The starting design is a nanobody modelled against putative polygalacturonase inhibitor 1 from commelinids, possibly just one domain of that protein. All structures and binding effects here are computed rather than measured, and they could be mistaken.

Target: MTKIDLSWNELEFDMTRVVFPRRLTKLDLSHNRIRGRVSKSLMDLNQLKDLNLTYNQLCGEIPTGRAMVSHGAECYLHNKCLCGTPLPPCHKASRS

Starting nanobody: QVQLVESGGGLVQAGGSLRLSCAASGFTFDIFAVGWYRQAPGKEREFVAAIFGLDGSTYYADSVKGRFTISRDNAKNTVYLQMNSLKPEDTAVYYCAVGFETDDSPTSGFFYWGQGTQVTVSS

Predicted structure:
């Protein structure tokens, strides 16, 4: 029964190393200014039914794994530079 | 929507005690990290204490260990800082902050800060 909805709050932080509760069933962080990479902690959230990370500043390769793919591509859209399954593959990484 | 309101500050003599409160609205504290920071005039904001929602672990700056205790009351959606044996150098504006727990640092995931409450310790 753990649900997080912090959408539309102009939040700004680096998500890369965030640890989410394992019993999380909903995570909506959409429409903020969250930066960094999609946290690998999401791979461990076996009870997560609803994920929405759209409209943020996230960048980099989405952690590989069945859990990340199961939410579909649409929950990752409208970010700065996300790539990797379920989104199109990362091409040659830019430096600077 | 998200608000943090600090209270409990004031003027106290050295050796005295105060209890600061940080009440949240718009979300619940129980899964987030909550911390206290302070800023004295002319100094940078410094870490004081934090409590993490995932396992309830607490962390303290060396300067306050043994004197300050952070705690949480999830039913009241409030975090407390009990400050005992106060010294003049504890004088500062104390800020409450909330964020996600991270796996590399107890302080790196804070995304929202309160207005602050003044604590003044006179000699």
């Amino acid at each position: 029964m753990t649900k997080i909805d912090l959408s539309w709050n102009e939040l700004e932080f680096d998500m890369t190393r965030v640890v989410f509760p394992r019993r999380l069933t909903k995570l909506d962080l959409s429409h903020n200014r969250i930066r960094g990479r999609v946290s690998k902690s999401l791979m461990d959230l076996n009870q997560l039914k609803d994920l929405n990370l759209t409209y943020n500043q996230l960048c980099g390769e989405i952690p590989t794994g069945r859990a990340m793919v199961s939410h579909g591509a649409e929950c990752y859209l409208h970010n700065k530079c996300l790539c990797g399954t379920p989104l199109p593959p990362c091409h040659k990484a830019s430096r600077s | 929507q998200v608000q943090l309101v600090e209270s409990g500050g004031g003027l106290v003599q050295a050796g005295g005690s105060l209890r600061l409160s940080c009440a949240a609205s718009g979300f619940t504290f129980d899964i987030f990290a909550v911390g206290w920071y302070r800023q004295a005039p002319g100094k940078e904001r410094e870490f004081v204490a934090a409590i993490f929602g995932l396992d309830g672990s607490t962390y303290y700056a060396d300067s306050v260990k043994g004197r300050f205790t952070i705690s949480r009351d999830n039913a009241k959606n409030t975090v407390y800082l009990q400050m005992n044996s106060l010294k003049p150098e504890d004088t500062a504006v104390y800020y409450c902050a909330v964020g996600f727990e991270t796996d590399d640092s107890p302080t790196s995931g804070f995304f929202y800060w309160g207005q602050g409450t003044q604590v003044t310790v006179s000699s």

Residues are numbered sequentially along each chain, without an antibody scheme. In the nanobody's CDR3 loop, F100 and F111 rest on hydrophobic target residues around L6 and F13. E101 and D103 make backbone hydrogen bonds with the target's V19 and R17, while D103 and D104 form salt bridges with R17. In CDR1, I31 meets the target's T2 and I4, and F32 meets L6. CDR2's L54 leans on the target's P21.

Every swap is in the nanobody, and each variant is built on and compared with the incumbent, the best design so far.

## Polar rings in CDR3

How do F100->H and F111->Y look for binding? Very poor; predicted binding deteriorates sharply. F100 lay against the target's L6, F13, V18 and F20, and F111 against L6, L11 and F13. The variant cannot be placed reliably. Both swaps bring polar atoms to an oily surface, so either could be responsible.

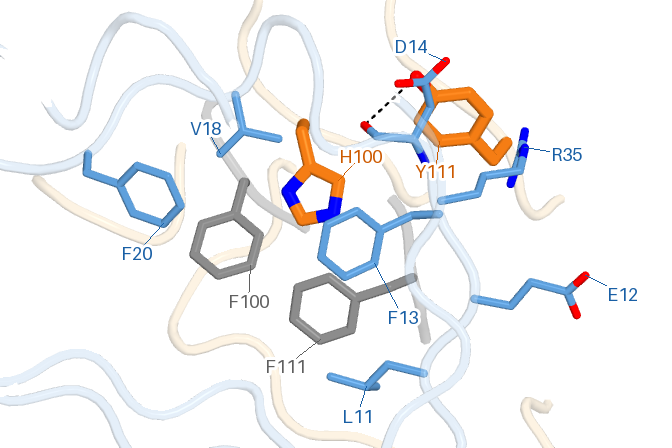
F100->H and F111->Y near the target's L11, F13, V18 and F20, with old side chains gray, new ones orange and target residues blue. Here and below, any dashes link polar atoms that lie close in one sampled model; some don't hold up in repeat predictions, and the text doesn't count them.

## Positions 54 and 103

Suppose we swap in L54->W and D103->N. Is that an upgrade? No, a predicted downgrade. W54 adds the target's V19 to its P21 contact, and the nanobody's F32 picks up I4. Neutral N103 keeps the backbone bond to R17 but loses the salt bridge and its packing against R17 and V19. Those losses may matter, though the tryptophan could also be at fault.

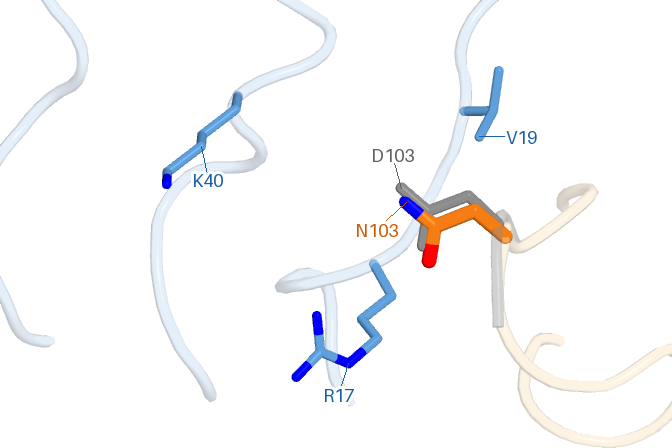
D103->N with the target's R17, V19 and K40.

## Aspartate at 100

Suppose F100->D is present. Does the nanobody become a poorer binder? Yes, a far poorer one in the prediction. The ring that covered the target's L6, F13, V18 and F20 becomes a short acid, and no dependable binding mode emerges. Burying a charge among those side chains is probably costly.

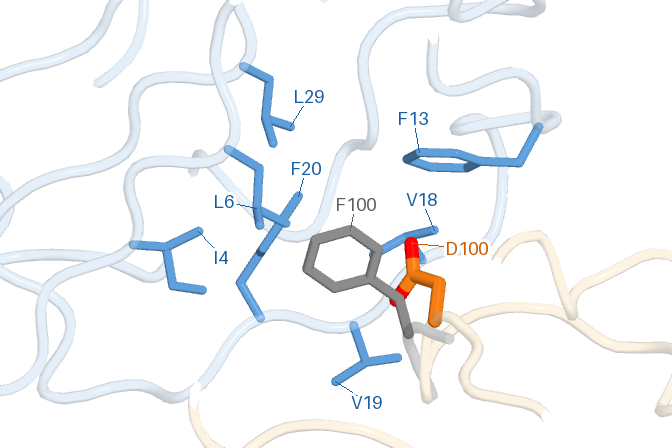
F100->D laid onto the earlier design's pose, with the target's L6, F13, V18 and F20.

## Glutamate at 100

Does F100->E affect how the nanobody binds? It seems to: computed binding weakens drastically. Glutamate reaches further than aspartate, yet the complex is again too uncertain to read. Extra length apparently cannot make a carboxylate suit the hydrophobic patch F100 occupied.

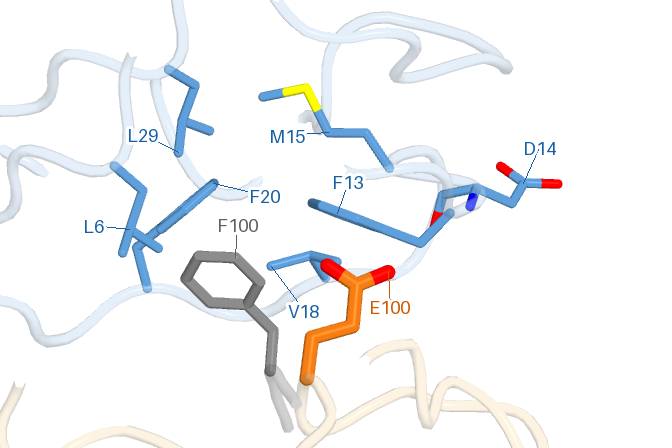
F100->E laid onto the earlier design's pose, with the target's L6, F13, V18 and F20.

## Leucines in CDR1

How do I31->L and F32->L look for binding? Promising: predicted binding improves. L31 keeps the target's T2 and I4 and adds M1 and P21. L32 gives up L6 and only grazes I4, while the nanobody's F100 gains I4. Leucine's reach at 31 may help, as may the room freed at 32. Both swaps carry forward into the new incumbent.

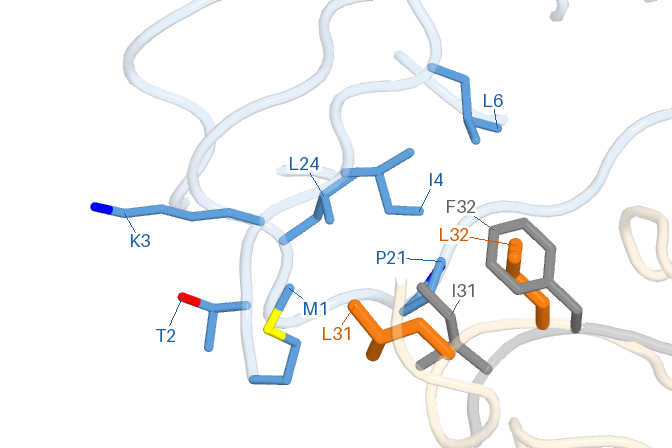
I31->L and F32->L with the target's M1, T2, I4, L6 and P21.

## Glutamine at 111

Would swapping in F111->Q be an upgrade? No, the model sees a large downgrade. The incumbent's F111 rests on the target's L11 and F13, whereas Q111 holds only F13. A flexible, polar amide is likely a poor substitute for a flat hydrophobic face.

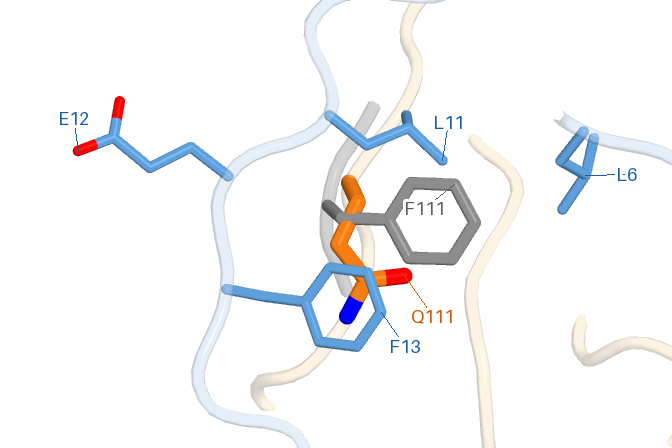
F111->Q with the target's L6, L11 and F13.

## Larger rings in CDR3

With F100->Y and F111->W present, is this a poorer binder? Yes, it is predicted to be much poorer. F100 was nestled among the target's I4, L6, F13, V18, F20 and L29, with F111 on L11 and F13. The enlarged rings yield no trustworthy placement. A buried hydroxyl, a crowding indole or both could explain that.

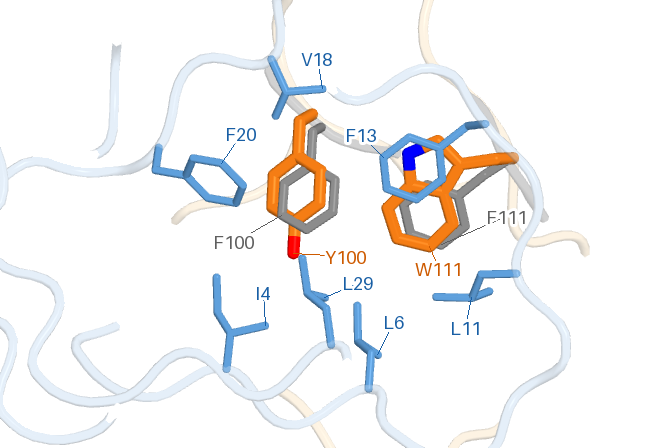
F100->Y and F111->W with the target's L6, L11, F13, V18 and F20.

## Aromatics at 32 and 102

Do L32->W and T102->F affect binding? They seem to: modelled binding falls steeply. L32 only brushed the target's I4, and T102 fitted against R17 and V18. With both enlarged, the nanobody finds no convincing position. Too much bulk is a plausible cause, but we cannot tell at which site.

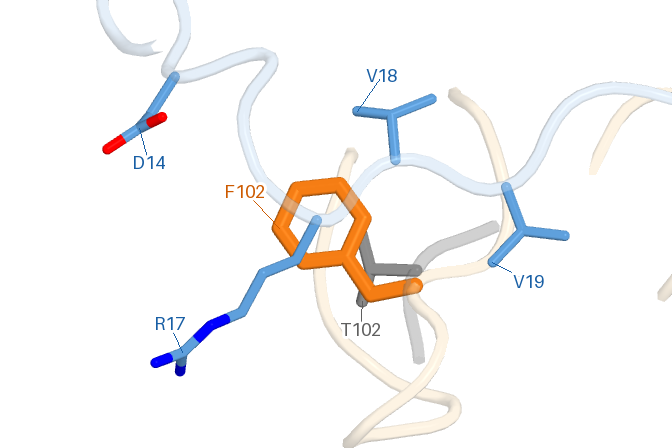
T102->F with the target's D14, R17, V18 and V19.

## Methionine at 31, tyrosine at 100

How do L31->M and F100->Y look? Very poor, with a large predicted loss of binding. L31 spanned the target's M1, T2, I4 and P21, and F100 filled the hydrophobic patch, but the variant's contacts are unresolved. Tyrosine at 100 has now appeared in two such variants, which casts suspicion on its hydroxyl without clearing methionine.

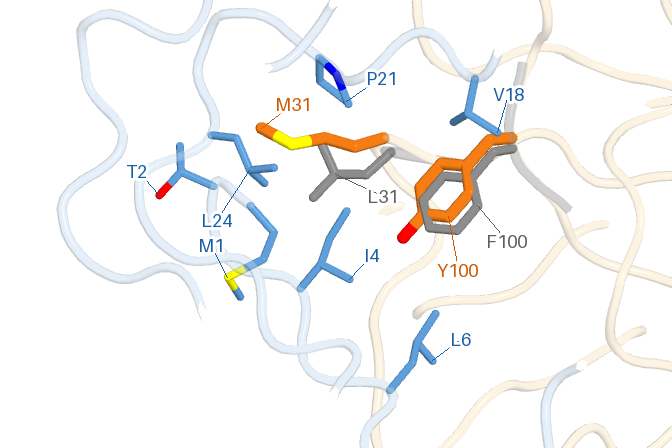
F100->Y and L31->M with the target's M1, I4, L6, V18 and P21.

## Positions 28 and 111

Suppose we introduce T28->E and F111->Y. Is that an upgrade? No, a severe downgrade in expected binding. CDR1's position 28 loses a faint touch on the target's M1. Y111 still meets L11 and F13, but the nanobody's F100 loses I4 and L29. The hydroxyl may nudge CDR3 out of place, although the new charge could contribute.

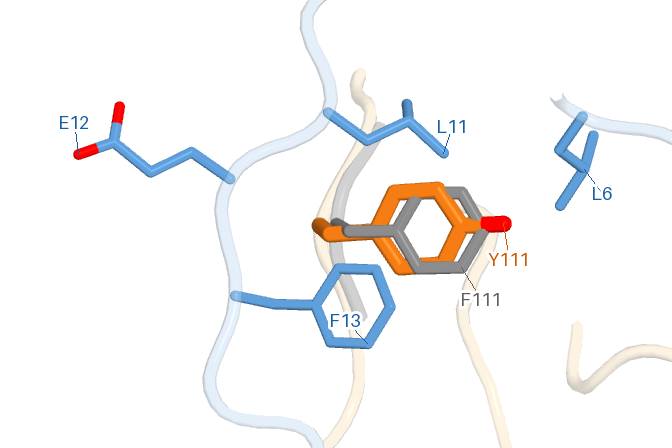
F111->Y with the target's L6, L11, E12 and F13.

## Charges at 101 and 103

Suppose E101->K and D103->V are present. Is the nanobody a poorer binder? No, it is predicted to be about as good as before. Both backbone bonds, to the target's V19 and R17, survive, as neither needs a particular side chain. V103 loses the salt bridge but nestles against R17 and V19. That packing, which N103 lacked, may compensate. The incumbent stays.

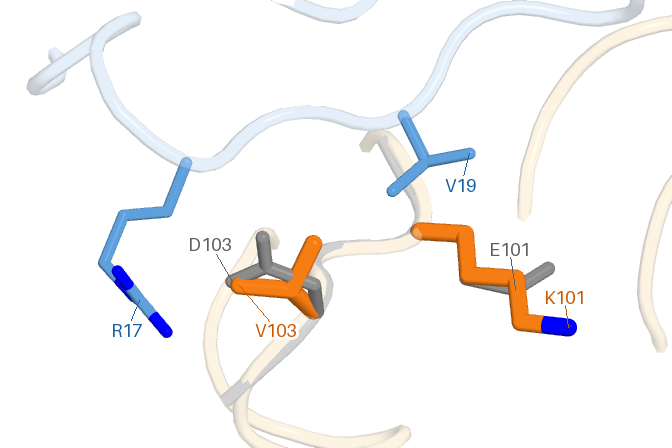
D103->V and E101->K with the target's R17 and V19.

## Valine at 28

Does T28->V affect binding? It doesn't appear to in the model. T28 only skimmed the target's M1, and the similarly shaped valine makes no lasting contact. There seems little to lose here in this incumbent, which remains in place.

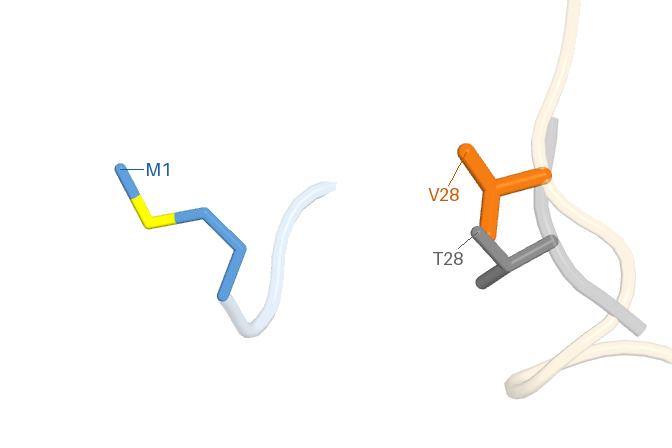
T28->V with the target's M1.

## Tyrosine at 104

How does D104->Y look for binding? Unremarkable, with predicted binding essentially unchanged. Tyrosine still lies against the target's R17 but cannot form the salt bridge. That charge pair may be worth little, or a ring against arginine may replace it. The incumbent keeps D104.

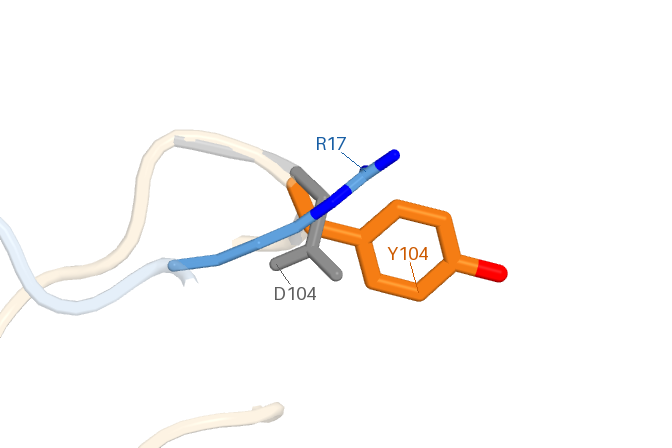
D104->Y with the target's R17.

## Smaller residues at 31 and 100

Would L31->T with F100->L be an upgrade? No, a predicted downgrade. T31 keeps the target's T2 and I4 but lets go of M1 and P21. L100 retains F13 and V18 while losing I4, L6, F20 and L29. Leucine has suitable chemistry for that patch but seems too small to fill it, though the two swaps' effects cannot be separated.

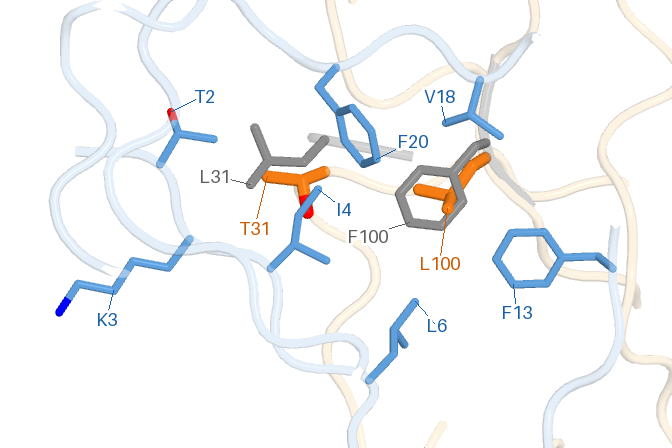
F100->L and L31->T with the target's T2, I4, L6, F13, V18 and F20.

## Valine at 53

Suppose G53->V is present in CDR2. Does that make a poorer binder? No, a better one by prediction. Glycine had no regular contact with the target, while valine lightly brushes P21 and R23. Such slim contact hardly explains the gain, and valine may also stiffen the loop. This variant becomes the incumbent.

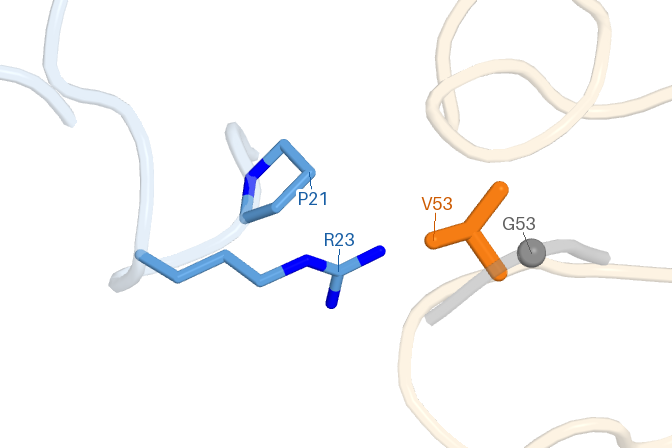
G53->V with the target's P21 and R23.

## Valine at 31, glutamine at 103

Do L31->V and D103->Q affect binding? They seem to: predicted binding weakens. L31 now lies along the target's M1, T2, K3 and I4, but V31 reaches only I4. Nearby, the nanobody's D30 loses M1 and L32 gains L6. Q103 keeps its backbone bond and packing with R17, trading the salt bridge for a hydrogen bond. Since V103 managed without a charge, the shortened residue 31 is the likelier cause.

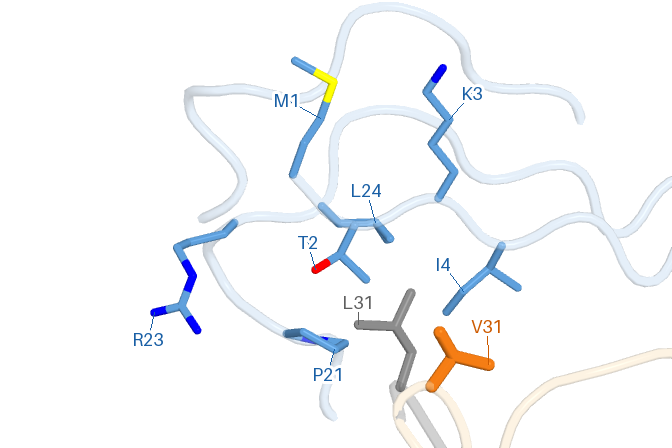
L31->V with the target's M1, T2, K3 and I4.

## Positions 34 and 108

How do V34->M in CDR1 and S108->G in CDR3 look? Promising: computed binding improves. Neither position holds a contact with the target, before or after. However, the nanobody's T28 now sits against the target's M1 and hydrogen-bonds to the backbone of K3. The effect is presumably indirect, perhaps through loop shape, and neither swap can be credited alone. Both join the incumbent.

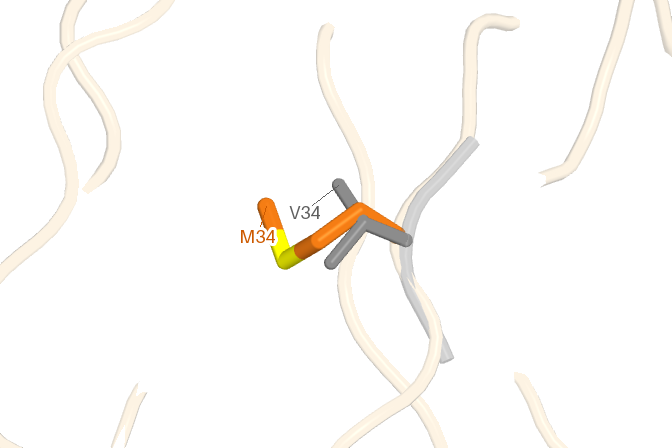
V34->M, with no target residue close enough to be drawn.

## Isoleucine at 31, serine at 102

Suppose we swap in L31->I and T102->S. Is that an upgrade? No, a large predicted downgrade. I31 keeps the target's T2 and I4 but drops M1 and K3. S102 exchanges packing against R17 and V18 for a hydrogen bond to R17's backbone. Elsewhere, the nanobody's V2 loses its bond to N9, T28 leaves M1 and L54 leaves P21. Small changes in shape appear to loosen the wider interface.

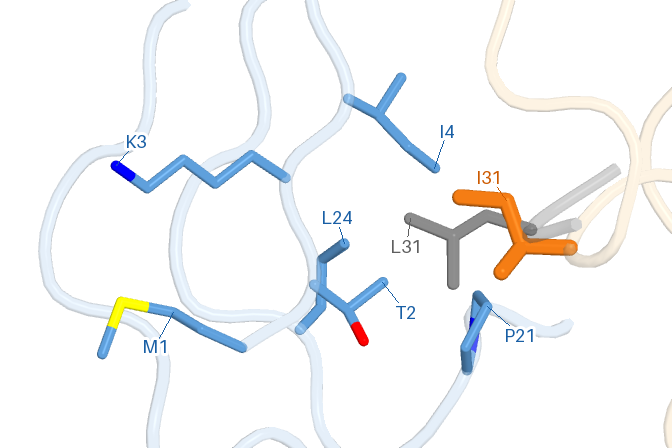
L31->I with the target's M1, T2, K3, I4 and P21.

## Isoleucine at 31, leucine at 100

With L31->I and F100->L present, is this a poorer binder? Yes, far poorer in the model. I31 gains the target's P21 but again loses M1 and K3. L100 holds F13, V18 and F20 while missing L6 and L29. The nanobody's V2 and T28 again lose N9 and M1. That repeated pattern points toward isoleucine, though the smaller residue at 100 probably costs something too.

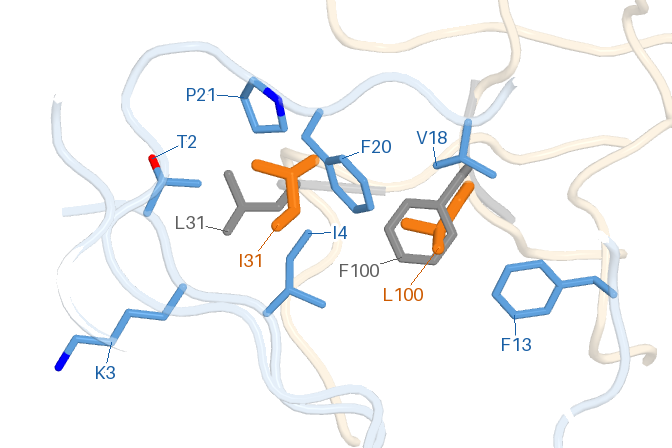
F100->L and L31->I with the target's T2, I4, F13, V18, F20 and P21.

## What the target wants

The best design carries I31->L, F32->L, V34->M, G53->V and S108->G. It is predicted to bind far better than the starting nanobody, with a confidently modelled interface.

Final nanobody: QVQLVESGGGLVQAGGSLRLSCAASGFTFDLLAMGWYRQAPGKEREFVAAIFVLDGSTYYADSVKGRFTISRDNAKNTVYLQMNSLKPEDTAVYYCAVGFETDDSPTGGFFYWGQGTQVTVSS

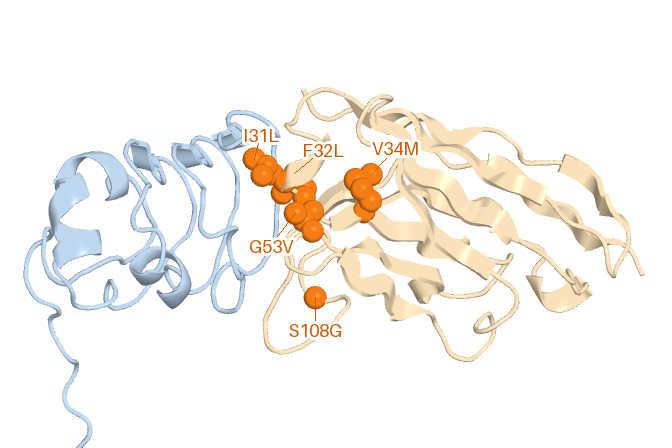
The whole final complex, with the target pale blue, the nanobody pale orange and side chains that differ from the start as orange spheres.

Above all, the predictions favor phenylalanines at nanobody positions 100 and 111, covering the target's L6, L11, F13, V18, F20 and L29. Acids at 100 and glutamine at 111 are highly damaging on their own. Other rings at either site, and leucine at 100, also fare badly, though always alongside another swap.

In CDR1, they favor leucine at 31, stretched along the target's M1 to I4, with leucine beside it at 32. Variants with isoleucine, valine or threonine at 31 all miss M1. Around this core, the nanobody's T28 bonds to the target's K3, Q1 and V2 bond to W8 and N9, and L54 covers V19 and P21. Valine at 53 and the M34 and G108 pair help with little or no direct contact.

Along the target's R17 to V19, the models favor backbone hydrogen bonds from nanobody positions 101 and 103, with close packing and threonine at 102. Charge seems negotiable here, since variants lacking either salt bridge can hold their own. The main things to avoid are polar groups on the hydrophobic patch, added bulk at 32 and 102 together, and side chains too short to cover the surfaces that L31 and F100 reach.